User: The target is a bacterial protein annotated as dihydroorotate dehydrogenase: MDAEIRLVYVTTPDPDIARAIARDVVAGGLAACANILPGMESLYRWLGKLAQAAETVLILKCRAAGFAALAARVKALHPYDVPCIIALPVSDGTPDYLNWLVRESAGVAMPVDEETM

The starting nanobody, numbered sequentially like the target, is: EVQLVESGGGLVQPGGSLRLSCAASGRITKGYVMAWYRQAPGKGRELVAGIVRIGVAKYADSVKGRFTISRDNAKNTLYLQMNSLRPEDTAVYYCAAVRLYFGPVYLHDEDAVDYWGQGTLVTVSS

Co-folded model of the target and the binder:
Amino acid sequence: MDAEIRLVYVTTPDPDIARAIARDVVAGGLAACANILPGMESLYRWLGKLAQAAETVLILKCRAAGFAALAARVKALHPYDVPCIIALPVSDGTPDYLNWLVRESAGVAMPVDEETM
Amino acid sequence: EVQLVESGGGLVQPGGSLRLSCAASGRITKGYVMAWYRQAPGKGRELVAGIVRIGVAKYADSVKGRFTISRDNAKNTLYLQMNSLRPEDTAVYYCAAVRLYFGPVYLHDEDAVDYWGQGTLVTVSS
Repeated sequence: MDAEIRLVYVTTPDPDIARAIARDVVAGGLAACANILPGMESLYRWLGKLAQAAETVLILKCRAAGFAALAARVKALHPYDVPCIIALPVSDGTPDYLNWLVRESAGVAMPVDEETM
Repeated sequence: EVQLVESGGGLVQPGGSLRLSCAASGRITKGYVMAWYRQAPGKGRELVAGIVRIGVAKYADSVKGRFTISRDNAKNTLYLQMNSLRPEDTAVYYCAAVRLYFGPVYLHDEDAVDYWGQGTLVTVSS
């Protein structure tokens, strides 16, 4: 409960890339879970123009102390040169869920078979 | 600066196979999608397949199940395995690199491509 928790907002080009990143960071214990929300539309400034694209939102949840490692791993896997990886503090939550989140984002890797996902 | 050199094109009968390679020099690293495009006589360039550094690939509908794109990041090389070739696959095939800075790029727009190879001809003739 006293451990600081982060909700991490990441944008990706499509759901397949979001799944690949999510699988890696959850199996590695850097994030306890991932939510993948396809069907997002981005508008942003780029090279003096308004860019527009379909993207996918990837939401990760982790310990505040683990954010730097999580962000570094997400950046290493991400196809963008400068990806959106930002964190929001979690101000409150149900104790059982927050306790689970702390336990499962301790950086303890588990085996992941790509064929079972 | 990035340079792309394709190889592996040639003449093949329908139903045959070919494997194209693209050797990249320079900084083809994290921030690039690598892709194959093709241009049939009298037509524009069209996207065939694209792949990001972590191996997630996408394909044009016309080649799904027949073509496989792959990349070897250690060798800085892109591949296209083409199976079950058809006469309509006849084209000049181009290796391309597209930088994704902080947002996606519409790969079907060939003007979005940052670097092109010189092309390798594939002829599928009965």

Model: Every structure and effect described here comes from a prediction model and its scoring of the interface, not from measurement.

User: What does lysine in place of the binder's Gly31, in CDR1, do?

Model: It ranks about level with the start, which stays the best design so far. Glycine only grazes target Pro79 and Asp81, whereas lysine hydrogen-bonds to the target backbone at Lys75, His78 and Tyr80. Binder Lys30 loses its own bonds to Lys75 and His78, so one lysine seems merely to displace the other.

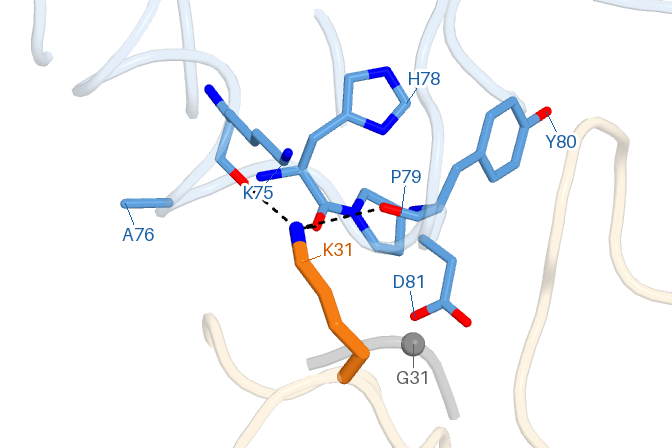
Lysine (orange) in place of Gly31 (gray), with target residues including Lys75, His78 and Tyr80 (blue). These views use one predicted model apiece and draw its polar contacts as dashes; the discussion ignores those that don't recur across predictions.

User: And histidine in place of binder Tyr32?

Model: It ranks lower. The tyrosine scarcely reaches target Pro79, and the variant has no reliable placement, so the contacts do not explain the loss.

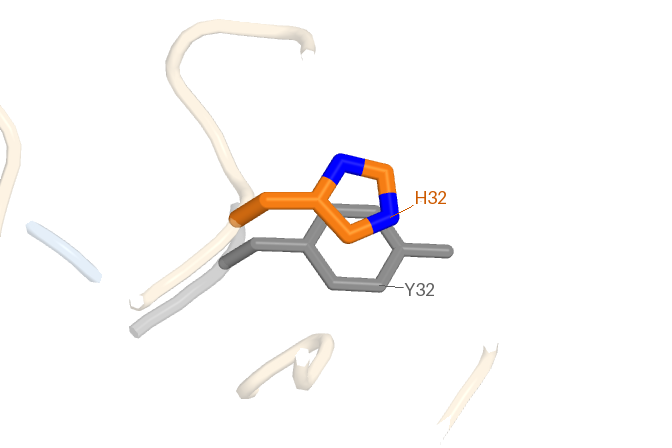
Histidine in place of Tyr32, with no target residue near enough to draw.

User: What about threonine in place of Val52 in CDR2, with arginine in place of Tyr101 in CDR3?

Model: The pair is far inferior by the score. Valine packs against target Ile17 and Pro79, and tyrosine against target Trp46, Asp81 and Val82. The new pose is uncertain; more polar side chains may suit these largely nonpolar patches poorly.

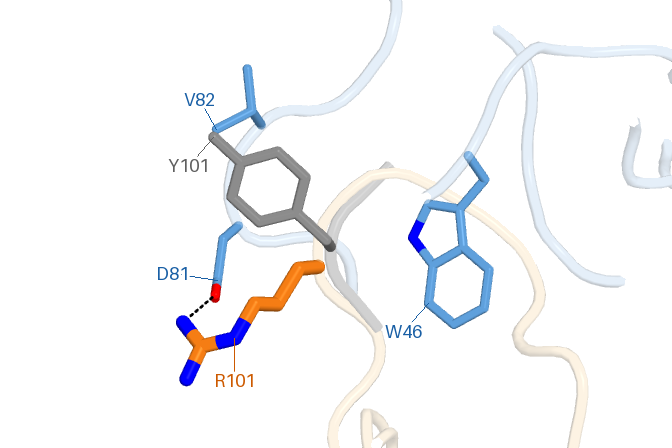
Arginine in place of Tyr101, with target Trp46, Asp81 and Val82.

User: Threonine in place of Val56, in CDR2?

Model: The modelled interface deteriorates sharply. Valine rests on target Asp16 and Ile17. Threonine is nearly the same shape, so trading a methyl for a hydroxyl is the likely cost, though no dependable pose shows this.

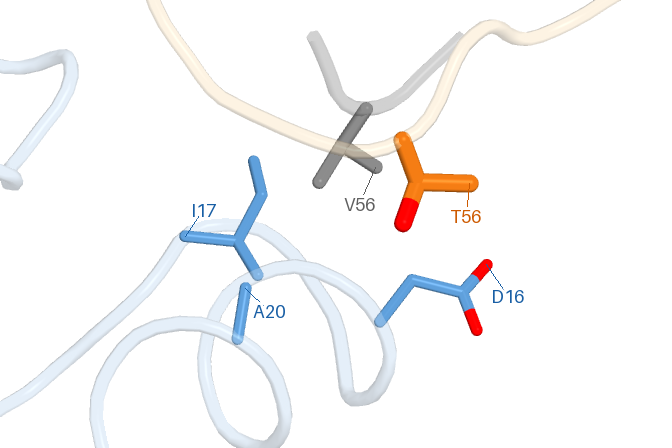
Threonine in place of Val56, laid onto the earlier pose, with target Asp16, Ile17 and Ala20.

User: Tyrosine in place of Ile54 in CDR2, and histidine in place of Pro104 in CDR3?

Model: This trial ranks far lower. Isoleucine contacts target Leu77, while proline sits against target Ala53, Glu55 and Tyr80. The larger rings may fit badly, but their positions are unresolved and neither can be blamed alone.

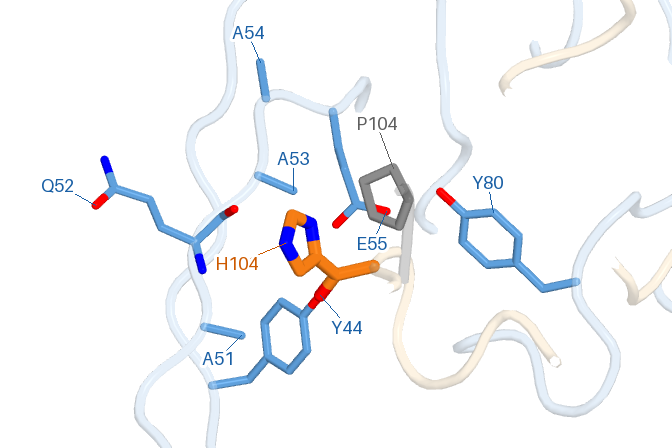
Histidine in place of Pro104, with target Ala53, Glu55 and Tyr80.

User: What about just alanine in place of binder Pro104?

Model: It is computed to be unfavorable, and its placement is unclear. Since a small replacement also loses ground, proline's ring shape and backbone rigidity may be what suits that patch.

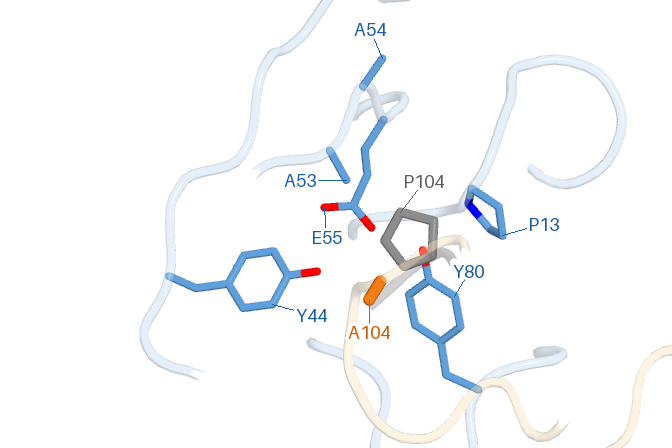
Alanine in place of Pro104, with target Ala53, Glu55 and Tyr80.

User: Phenylalanine in place of binder Val56, with tyrosine in place of Phe102 in CDR3?

Model: The design is less likely to bind, by the model. Phe102 originally lies against target Tyr44, Trp46 and Val82. A hydroxyl there, or extra bulk at 56, could interfere, but the new contacts cannot be read reliably.

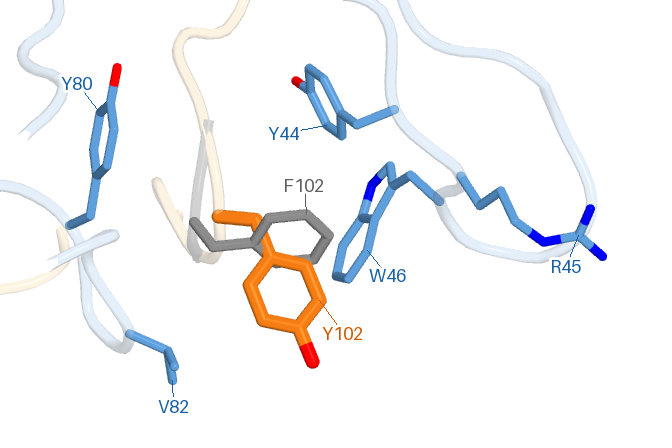
Tyrosine in place of Phe102, with target Tyr44, Trp46 and Val82.

User: Isoleucine in place of binder Val52, and histidine in place of Arg99 in CDR3?

Model: The score is essentially unchanged, so the start is kept. Isoleucine preserves the packing on target Ile17 and Pro79. Histidine replaces arginine's salt bridge to target Asp81 with a hydrogen bond, suggesting that a full charge is dispensable there.

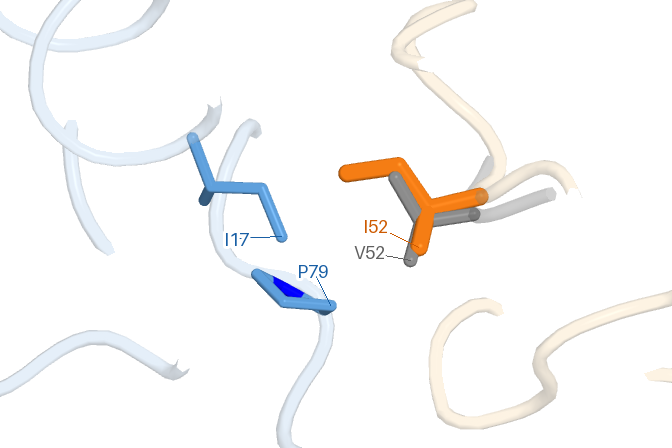
Isoleucine in place of Val52, with target Ile17 and Pro79.

User: In CDR2, tyrosine in place of Val56 and arginine in place of Lys58?

Model: Together they are computed to be very unfavorable. Lys58 forms a salt bridge with target Asp14, and the variant's pose is too doubtful to show whether arginine does. As the charge is retained, losing Val56 is the likelier cause, though this trial does not isolate it.

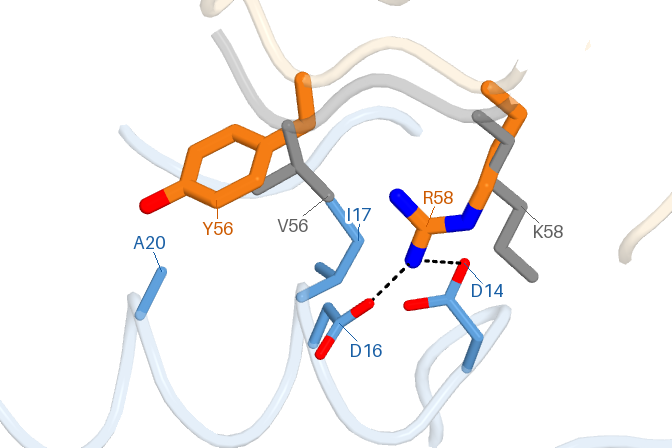
Tyrosine in place of Val56 and arginine in place of Lys58, with target Asp14, Asp16 and Ile17.

User: In CDR3, isoleucine in place of Phe102 and phenylalanine in place of Gly103?

Model: The modelled interface improves, making this the best design so far. Isoleucine keeps the contact with target Val82, while Phe103 takes over target Tyr44 and Trp46 from a position where glycine offered little. Sharing this hydrophobic surface between neighboring side chains probably covers it better.

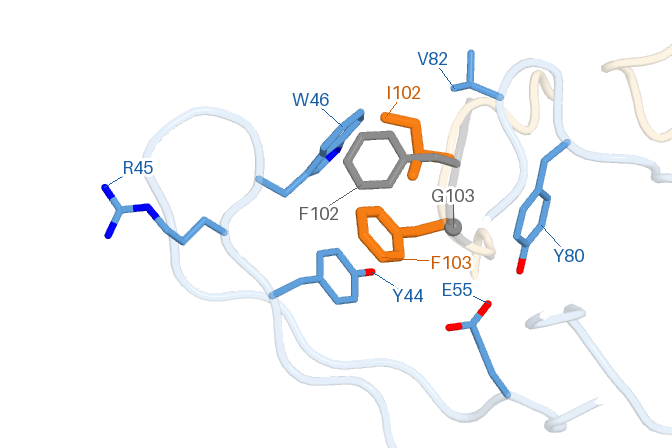
Isoleucine in place of Phe102 and phenylalanine in place of Gly103, with target Tyr44, Trp46 and Val82.

User: Serine in place of binder Gly31, with aspartate in place of Tyr106 in CDR3?

Model: This ranks higher, and both changes are carried forward. In the preceding design, glycine's backbone hydrogen-bonds to target Asp81; serine packs against that residue. Position 106 has no consistent target contact before or after, so serine offers the visible explanation, but the credit cannot be divided.

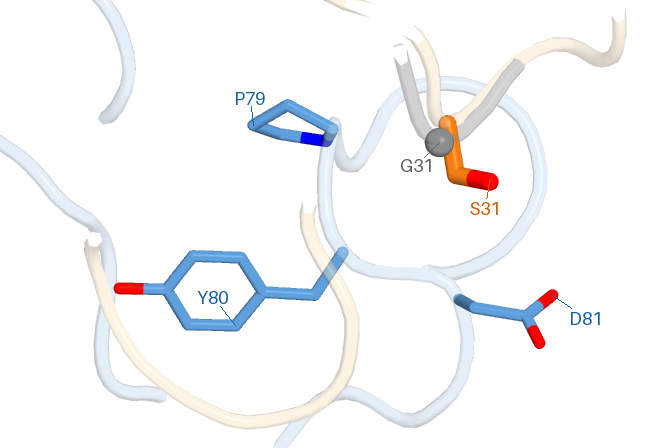
Serine in place of Gly31, with target Pro79, Tyr80 and Asp81.

User: On the binder, aspartate in place of Ile54 and serine in place of Leu100?

Model: The result is far inferior by the score to the best design so far. Position 54 lets go of target Leu77, and position 100 loses target Pro79 while keeping Tyr80 and its backbone bond to Asp81. A new salt bridge from binder Arg53 to target Asp14 apparently cannot repay the lost hydrophobic packing.

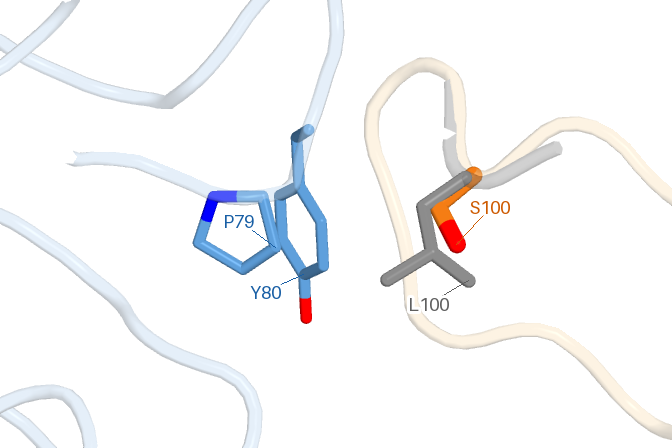
Serine in place of Leu100, with target Pro79 and Tyr80.

User: In CDR3, glycine in place of Arg99 and valine in place of Ile102?

Model: The modelled interface deteriorates. Glycine gives up the salt bridge to target Asp81 and may loosen the loop. Valine keeps target Val82 and gains Trp46, but binder Phe103 loses Trp46, so little packing seems to be added.

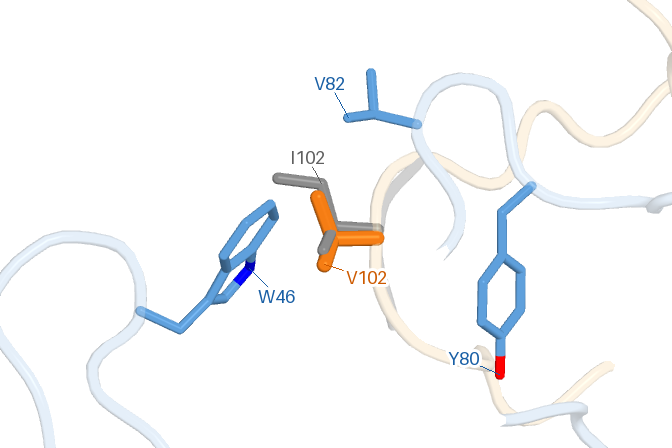
Valine in place of Ile102, with target Trp46, Tyr80 and Val82.

User: In CDR1, tyrosine in place of Lys30 and methionine in place of Ser31?

Model: This variant ranks lower. Lysine's hydrogen bonds to the target backbone at His78 and Tyr80 disappear, and methionine only brushes target Asp81, where serine packed. Lysine's amine probably suits the exposed carbonyls just past the target helix in a way tyrosine cannot.

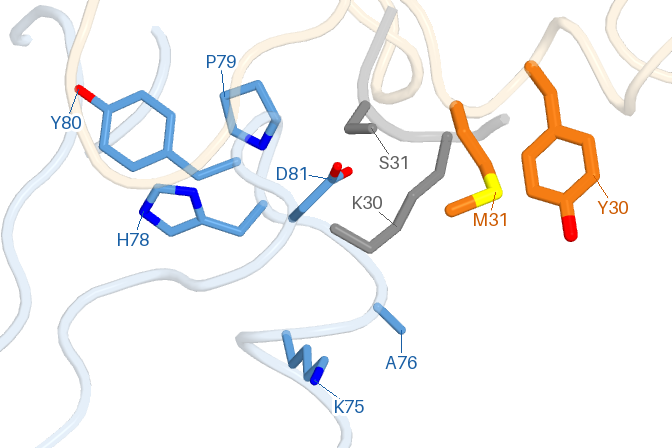
Tyrosine in place of Lys30 and methionine in place of Ser31, with target His78, Tyr80 and Asp81.

User: In CDR2, isoleucine in place of Val52 and tyrosine in place of Ile54?

Model: It is much less likely to bind, by the model. Tyrosine adds packing on target Ile17 and a hydrogen bond to the backbone of target Leu77. However, binder position 52 loses target Pro79, and binder Val56 loses Ile17. The ring may be crowding out its neighbors.

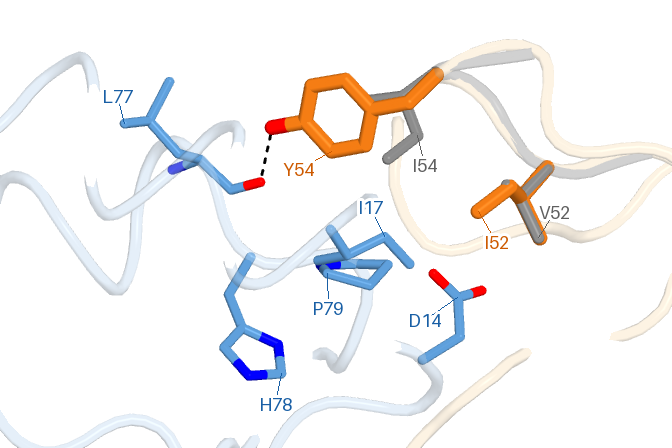
Isoleucine in place of Val52 and tyrosine in place of Ile54, the old binder laid onto the new pose, with target Ile17, Leu77 and Pro79.

User: Tryptophan in place of binder Ile54, alone?

Model: That change is computed to be unfavorable. Tryptophan still meets target Leu77 and bonds to the backbone of target Ala76, but binder Arg53 loses its bond there and binder Val52 leaves target Pro79. Bulk at 54 again appears to disturb the loop's fit.

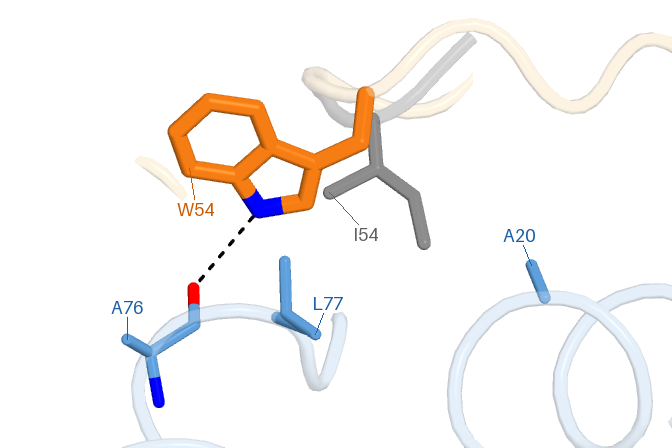
Tryptophan in place of Ile54, with target Ala20, Ala76 and Leu77.

User: Tyrosine in place of binder Arg99?

Model: It is superior by the score and becomes the best design so far. The salt bridge to target Asp81 gives way to a hydrogen bond plus packing, while binder Tyr101 stops packing on that aspartate. A close polar fit may matter more here than charge.

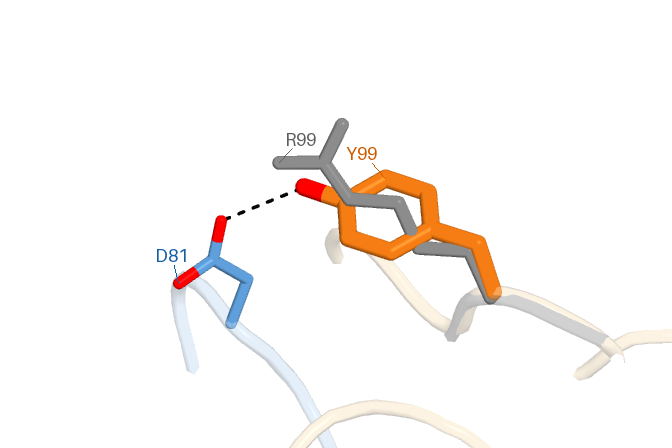
Tyrosine in place of Arg99, with target Asp81.

User: On the binder, asparagine in place of Ser31 and valine in place of Leu100?

Model: The pair ranks lower. Asparagine bonds to the target backbone at Pro79 and Tyr80, where serine bonded at Asp81, and binder Lys30 loses its bonds to target His78 and Tyr80. The shorter valine also drops leucine's packing on Pro79. Either loss could be responsible.

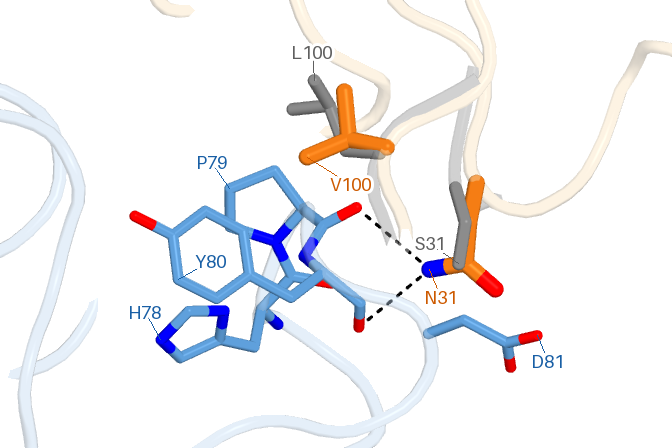
Asparagine in place of Ser31 and valine in place of Leu100, with target His78, Pro79, Tyr80 and Asp81.

User: Which design is best overall?

Model: The one carrying Ser31, Tyr99, Ile102, Phe103 and Asp106, which ranks far higher than the start and has a confidently predicted interface: EVQLVESGGGLVQPGGSLRLSCAASGRITKSYVMAWYRQAPGKGRELVAGIVRIGVAKYADSVKGRFTISRDNAKNTLYLQMNSLRPEDTAVYYCAAVYLYIFPVDLHDEDAVDYWGQGTLVTVSS

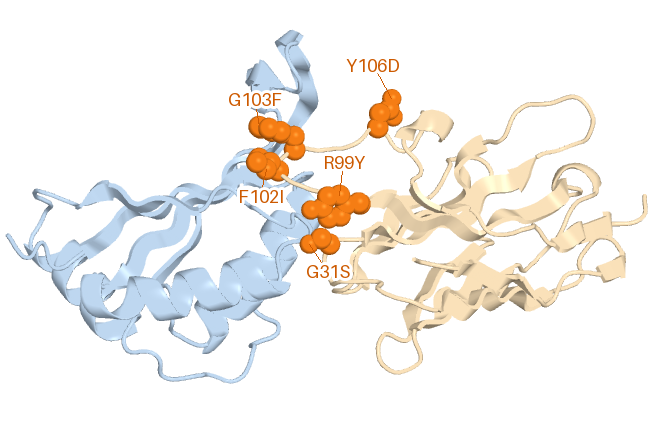
The final complex, with the target pale blue, the binder pale orange and changed side chains as orange spheres.

User: What does this target want from a binder?

Model: The predictions favor a largely hydrophobic CDR3, held by backbone hydrogen bonds to target Asp81 and Val82. Binder Leu100 covers target Pro79 and Tyr80, while binder Tyr101, Ile102 and Phe103 share target Tyr44, Trp46 and Val82. Proline is preferred at 104, and tyrosine at 99 as a partner for target Asp81.

In CDR1, they favor lysine at 30 to bond with the target backbone, beside a small serine at 31. In CDR2, they favor modest aliphatic side chains at 52, 54 and 56, against target Pro79, Leu77 and Ile17 respectively, and lysine at 58 opposite target Asp14.

They argue against large rings or charge at 54, polar or aromatic replacements at 56, and shorter side chains at 100, although much of that evidence comes from paired changes. Extra hydrogen bonds bring no predicted gain here when they cost a neighbor its own hydrogen bonds or hydrophobic packing.